User: The target is the NOG1 N-terminal helical domain-containing protein from Thermoplasmata: MREGKRTAKNKNIIYGVDITKNFTPILVRDAMIQCFYEAHCNVLELARETFGRPPEKKFEKMKKSHVKELVQDIFVKIKADFNNPTKENLLLVLKNLQSFASIYRRPKIIKKHVSEIMILINKLN

The starting binder is a nanobody, numbered sequentially along its chain: QVKLQESGGGLVQPGGSLRLSCASSVPFLFIDYMGWYRQAPGKQRELVAGITREGSTNYADSVKGRFTISRDDAKNTVFLQMNSLTTEDTAVYYCNANLTLFRREYSYWGQGTQVTVSS

This is the structural model for those sequences.
């Protein structure tokens, strides 16, 4: 039975990134977006709980694009180029995503996902 | 909910100093502008000092040269150093944070901290 992304044959793949090969900061950015989407980090519900303002559409399902939009907002706020990420700004984005997501009741899951993204970031030149 | 927690208020003699703190539950990266406001009995709430994400500051004329706003991004805290206090500075001081997320603007207020300047 095959479950999840990290089966025996997929142990070198972290959110779609092959750690045995050279990879770019863009791939790590996209892995980060996928990671927080798969962690069921519902950024719409998180924003509602954090800021007290519900989404305009009731019960809108969280999409990967919502996580991407949050990451884009973070890039704008740190005055970095979303389309040209660096190791340094990816680390800062991850720190802010983790702080934002720490409102979740499942901190062990967030820590595990963050540690996997840290593996990718640390391998960048 | 975003929570802003003020501290550092109290009773002080004229000419004295106090340092107010406002801790935010939201990382300062998301906060575009933070401000200190005050409201004395029977008066409207007025801006005292503000600071942008970029670090630019602004002050009410009545406090220029006496009050200094600053921030510590690692602690998600903004400070108001109040020197040379007079009885006219007696008020409830409120912290305010303004931020933009998902193309929406949000504004949040703390509960306030009392500053009383009296002999």
């Amino acid at each position: 039975m095959r479950e999840g992304k990290r089966t025996a044959k997929n142990k070198n793949i972290i959110y779609g990134v092959d750690i045995t090969k050279n990879f770019t900061p863009i791939l790590v950015r996209d892995a980060m977006i996928q990671c927080f989407y798969e962690a069921h980090c519902n950024v719409l519900e998180l924003a509602r709980e954090t800021f007290g303002r519900p989404p305009e559409k009731k019960f809108e399902k969280m999409k990967k694009s919502h996580v991407k939009e949050l990451v884009q907002d973070i890039f704008v706020k740190i005055k970095a180029d979303f389309n040209n990420p660096t190791k340094e700004n990816l680390l800062l984005v991850l720190k802010n995503l983790q702080s934002f997501a720490s409102i979740y009741r499942r901190p062990k899951i967030i820590k595990k996902h963050v540690s996997e993204i840290m593996i990718l970031i640390n391998k960048l030149n | 909910q975003v929570k802003l927690q003020e501290s550092g208020g109290g009773l002080v003699q004229p000419g004295g100093s106090l340092r107010l703190s406002c801790a935010s539950s939201v990382p300062f990266l998301f906060i575009d502008y933070m401000g200190w406001y005050r409201q004395a009995p029977g008066k409207q709430r007025e801006l005292v000092a503000g600071i942008t994400r970029e670090g630019s500051t602004n002050y009410a004329d009545s406090v220029k040269g006496r009050f200094t706003i600053s921030r510590d991004d690692a602690k998600n805290t903004v400070f108001l150093q109040m020197n040379s206090l007079t009885t006219e500075d007696t008020a409830v001081y409120y912290c305010n944070a303004n931020l933009t997320l998902f193309r929406r603007e949000y504004s949040y207020w703390g509960q306030g901290t009392q500053v009383t300047v009296s002999s």

What is the site like?

Advisor: It is a helical surface where hydrophobic target residues, including Phe51, Leu70, Ile74, Ile78 and Phe100, lie among polar ones such as Glu69, Asp73, Lys77 and Asn96. All structures and binding effects here are model predictions, not experimental findings. The starting nanobody has no reliable placement on the target.

User: What does F102Y do in CDR3?

Advisor: It gives a poorer predicted binder. The mutation adds a hydroxyl to the ring, but neither version docks convincingly, so contacts cannot explain the drop.

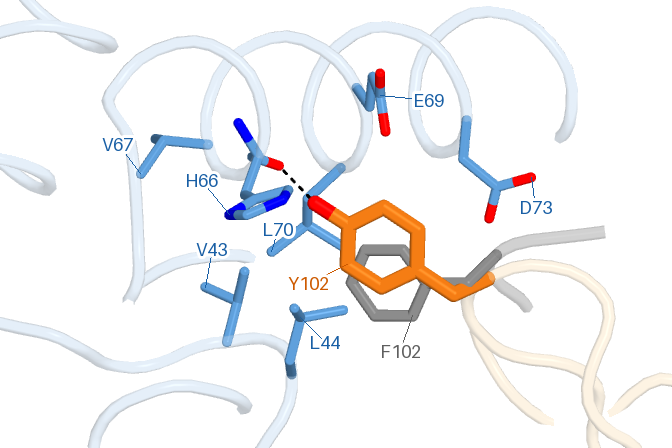
F102Y near target His66, Leu70 and Asp73, with the old side chain gray, the new one orange and target residues blue. Only one of the repeated predictions is pictured each time, with dashes for its possible hydrogen bonds; some don't hold up in repeat predictions, and the text doesn't count them.

User: And L29R, in CDR1?

Advisor: It scores below the starting sequence. A long, charged side chain replaces a hydrophobic one, and the placement remains uncertain.

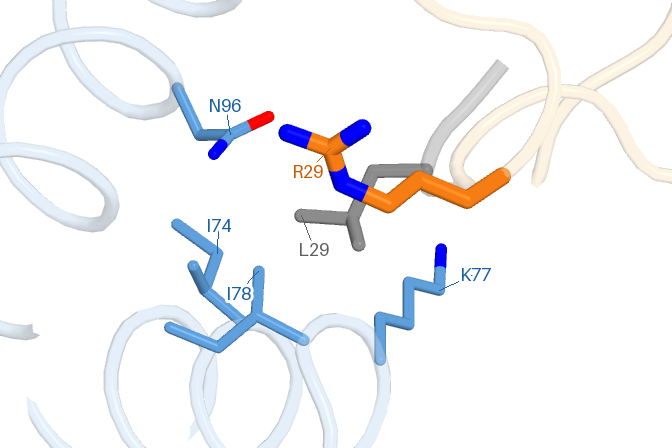
L29R near target Ile74, Lys77, Ile78 and Asn96.

User: What about F102N+R104D?

Advisor: The pair is predicted to destabilize the complex. CDR3 loses a ring and trades a positive charge for a negative one, but there is no dependable pose to interpret.

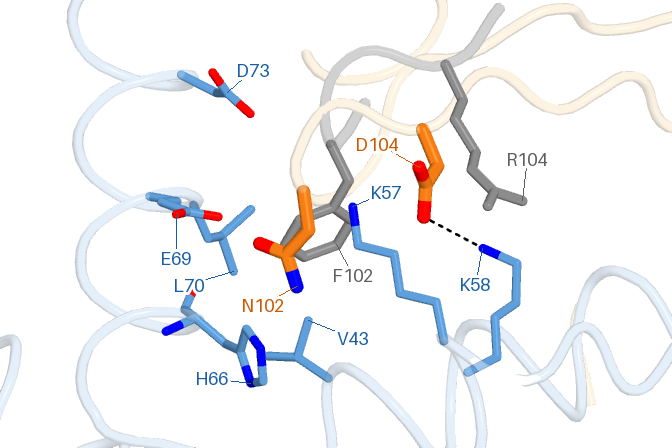
F102N+R104D with target His66, Glu69, Leu70 and Asp73.

User: How does L29F fare?

Advisor: It is a far better predicted binder and becomes the parent sequence. The nanobody now adopts a defined pose, with its Phe29 against target Ile74, Lys77, Ile78 and Asn96. The broad ring probably covers the isoleucines and the lysine's hydrocarbon stem more fully than leucine can.

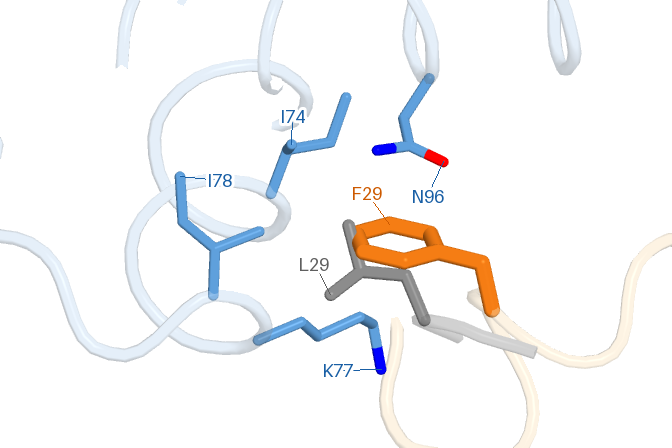
L29F beside target Ile74, Lys77, Ile78 and Asn96.

User: What happens with F28L+Y106M?

Advisor: The modelled interface improves, and both mutations are carried forward. Binder position 28, in CDR1, has no lasting contact before or after. In CDR3, Met106 reaches target Phe51, whereas Tyr106 has no consistent partner. Target Glu69 also switches its contact from binder Phe102 to Arg103. Flexible methionine settling against a ring is a plausible cause, though neither mutation is tested alone.

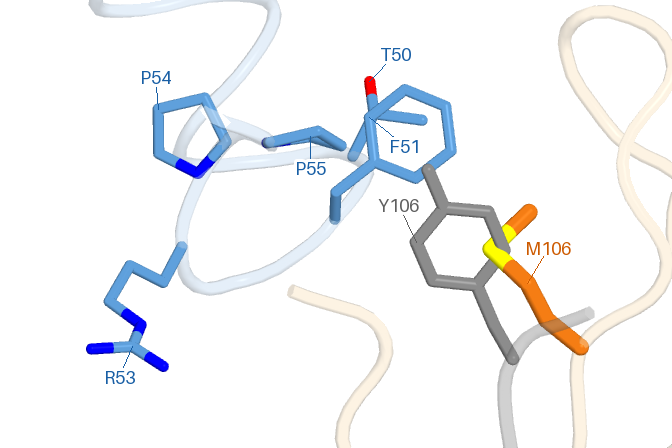
Y106M near target Thr50 and Phe51.

User: And L101F+F102W, both in CDR3?

Advisor: This design scores below the parent sequence. Binder Phe102 nestles among target Leu46, Phe51, His66, Leu70 and Phe100, while Trp102 meets only Ala47 and His66, though its backbone hydrogen bond to Asp73 survives. Binder residue 101 leaves target Phe100 for Ala47, Phe51 and Leu70, and binder Arg103 loses target Glu69. Enlarging both neighbours may crowd the loop into a less favourable arrangement.

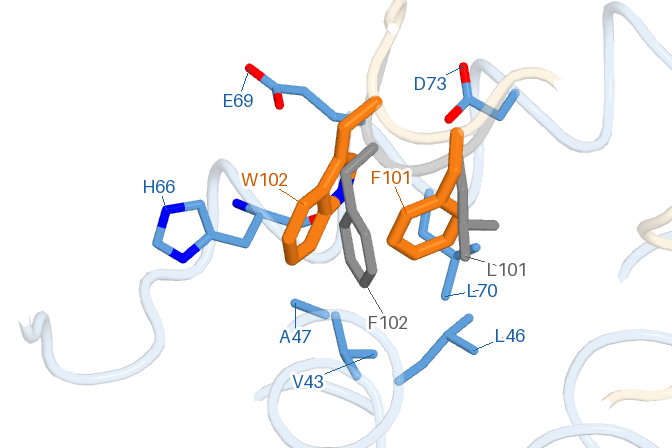
L101F+F102W with target Leu46, Ala47, His66 and Leu70.

User: What does P27L do in CDR1?

Advisor: The modelled interface deteriorates sharply. Leucine touches the same target residues as proline, Ser99 and Ile103, but binder Phe30 loses target Ile74 and binder Arg103 loses target Glu69. Proline restricts the backbone, so it may be holding the loop in a useful shape.

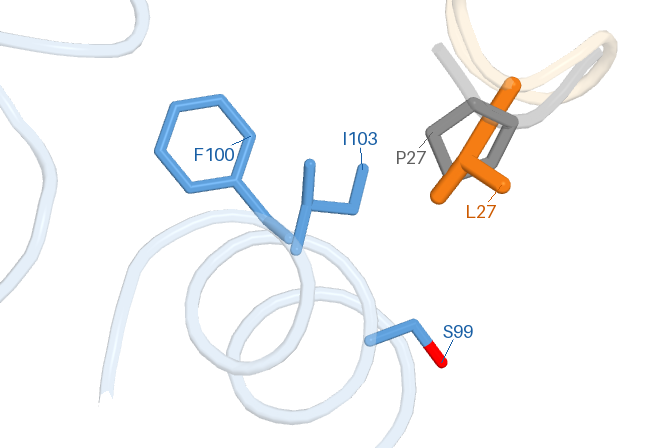
P27L beside target Ser99, Phe100 and Ile103.

User: How about F30L, in the same loop?

Advisor: It is a much poorer predicted binder. In the parent sequence, Phe30 lies against target Ile74, Lys77, Asn96 and Phe100, and its backbone hydrogen bonds to Lys77. With leucine, the pose becomes unreliable, suggesting that a smaller, branched side chain cannot fill the ring's place.

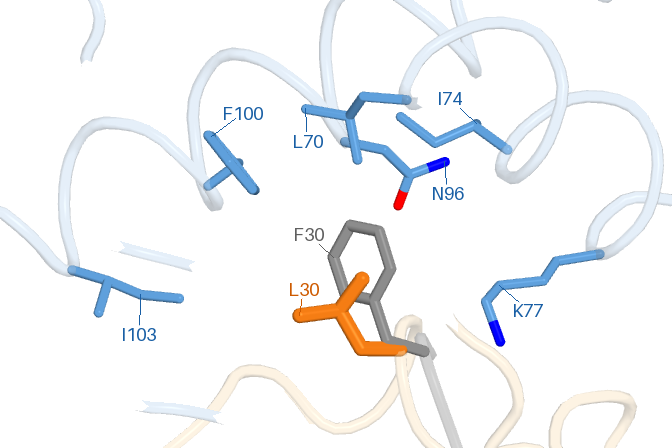
F30L among target Ile74, Lys77, Asn96 and Phe100.

User: And F102L?

Advisor: That mutation is predicted to destabilize the complex. Leu102 retains target Leu70 and the backbone hydrogen bond to Asp73, and picks up Glu69, but gives up Leu46, Phe51, His66 and Phe100. It seems too small to span this largely hydrophobic hollow.

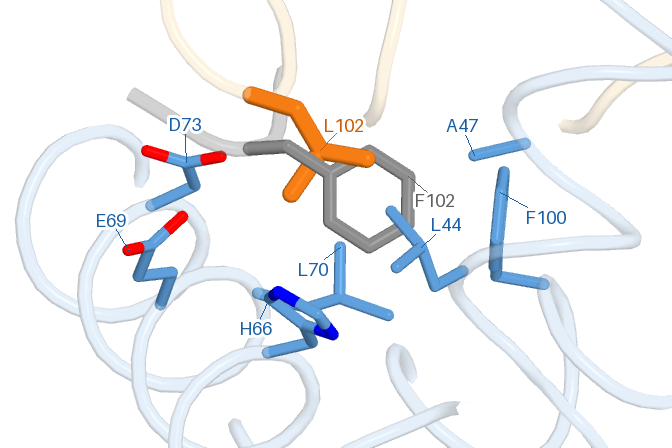
F102L with target His66, Glu69, Leu70 and Asp73.

User: What does F29L do in the current parent sequence?

Advisor: It scores far below it. Restoring leucine removes the ring from target Ile74, Lys77, Ile78 and Asn96, and the nanobody no longer docks reliably, even with Leu28 and Met106 present.

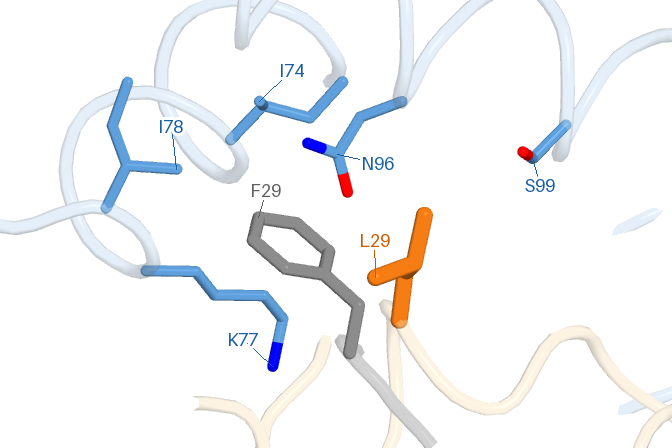
F29L near target Ile74, Lys77, Ile78 and Asn96.

User: What about F29I+E54T?

Advisor: The result is a far poorer predicted binder, with no trustworthy placement. Along with the Phe29 ring, it removes CDR2's Glu54, which rests against target Lys79. Given the leucine result, losing the ring could be enough, but the effect of E54T cannot be separated.

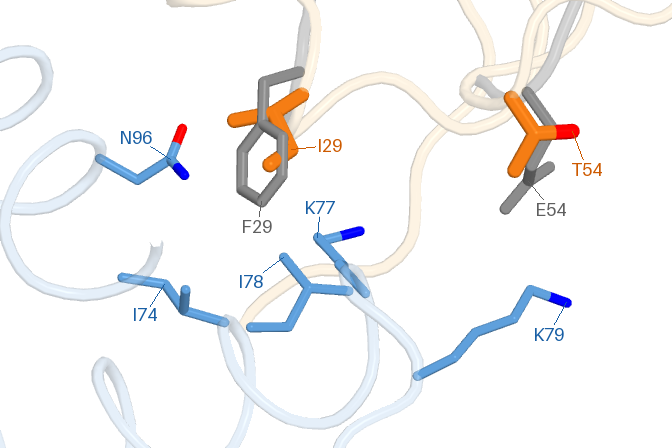
F29I+E54T with target Ile74, Lys77, Ile78 and Lys79.

User: How does S107N+Y108H fare, at the end of CDR3?

Advisor: The pair is predicted to stabilize the complex, so this design becomes the parent sequence. Binder Tyr108 only grazes target Phe51, and His108 has no persistent contact, nor does either residue at 107. The contacts do not explain the gain.

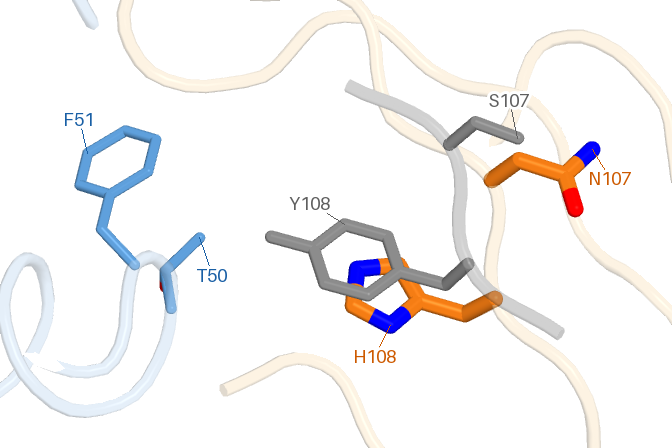
S107N+Y108H near target Thr50 and Phe51.

User: And F29G?

Advisor: The modelled interface deteriorates greatly, leaving no defined pose. Glycine offers no side chain to cover target Ile74 and Ile78, and it may also loosen CDR1.

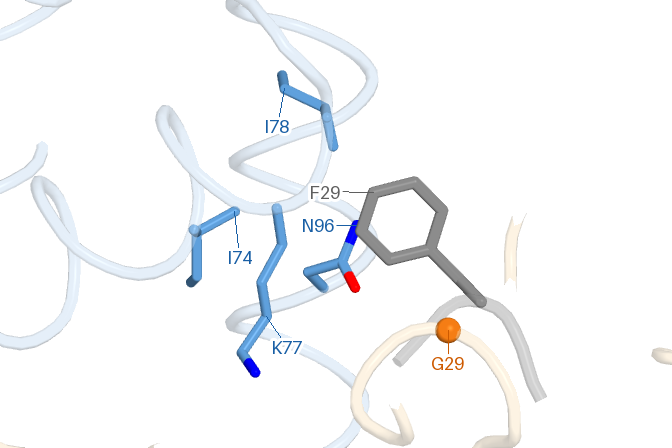
F29G near target Ile74, Lys77, Ile78 and Asn96.

User: What happens with F29R+L101H?

Advisor: It scores well below the parent sequence, by a large margin, and its placement is uncertain. Arginine would bring positive charge to the isoleucines beside target Lys77, while histidine makes the binder residue facing target Phe100 more polar. Either could contribute.

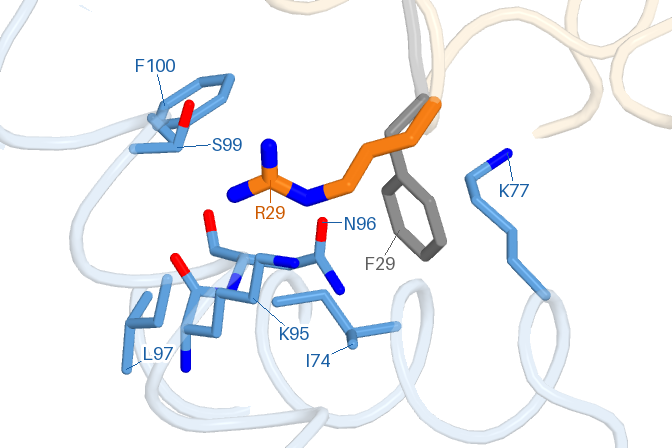
F29R laid onto the earlier design's pose, with target Ile74, Lys77, Asn96 and Phe100.

User: What does F29Y do?

Advisor: It makes a much poorer predicted binder. The ring remains, yet the defined pose disappears. The added hydroxyl may lack room or a hydrogen bond partner near target Ile74 and Ile78, so being aromatic is apparently not sufficient.

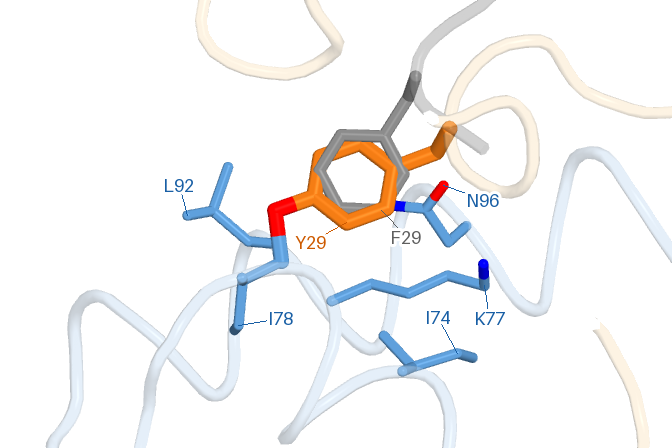
F29Y with target Ile74, Lys77, Ile78, Leu92 and Asn96.

User: And F30W+L101G?

Advisor: Together they are predicted to destabilize the complex severely, and the nanobody shifts. Trp30 keeps target Leu70 and Phe100 but trades Ile74, Lys77 and Asn96 for Met62 and His66, losing the backbone hydrogen bond. Gly101 merely brushes target Ser99, whereas Leu101 rests on Phe100. Binder Phe29 comes away from target Ile74 and Lys77, and binder Arg53 also leaves that lysine. Extra bulk at 30, lost packing at 101, or both may drive the move.

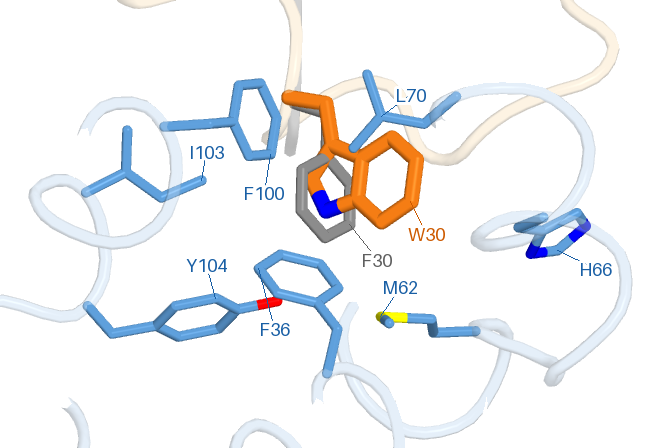
F30W with the old binder laid onto the new pose, near target Met62, His66, Leu70 and Phe100.

User: Which design comes out best overall?

Advisor: The one carrying F28L+L29F+Y106M+S107N+Y108H. It is a far better predicted binder than the start, with a moderately confident interface: QVKLQESGGGLVQPGGSLRLSCASSVPLFFIDYMGWYRQAPGKQRELVAGITREGSTNYADSVKGRFTISRDDAKNTVFLQMNSLTTEDTAVYYCNANLTLFRREMNHWGQGTQVTVSS

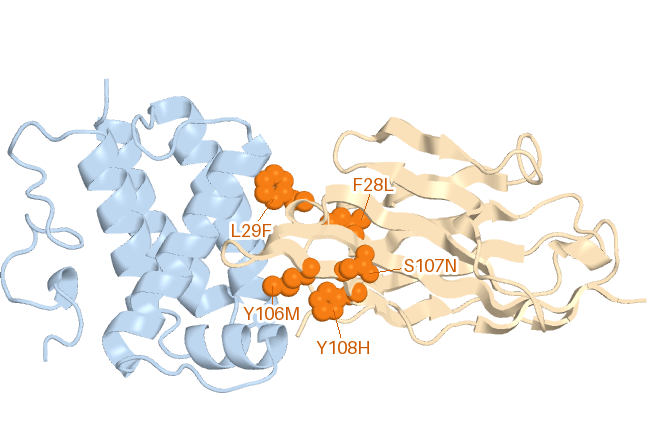
The final complex, with the target pale blue, the binder pale orange and side chains that differ from the start as orange spheres.

User: What does this target want from a binder?

Advisor: The predictions favor phenylalanine at three binder positions. Phe29 covers target Ile74 and Ile78, Phe30 lies between Ile74 and Phe100, and Phe102 fills the hollow lined by Leu46, Ala47, Phe51, His66 and Leu70. Supporting them are a rigid Pro27, Leu101 against target Phe100 and Met106 against target Thr50 and Phe51, although the last two are never varied alone.

Polar contacts center on two target residues. Lys77 forms a salt bridge with binder Asp32 and hydrogen bonds to the backbone of binder Phe30 and Thr100. Asp73 forms a salt bridge with binder Arg103 and hydrogen bonds to the CDR3 backbone. Those charged partners look worth keeping, but no design tests them.

The models argue against replacing Pro27 with leucine, shrinking any of the three rings, or adding a hydroxyl or positive charge at 29. Tryptophan at 30 or 102 also fares poorly, though each is seen only alongside a mutation at 101.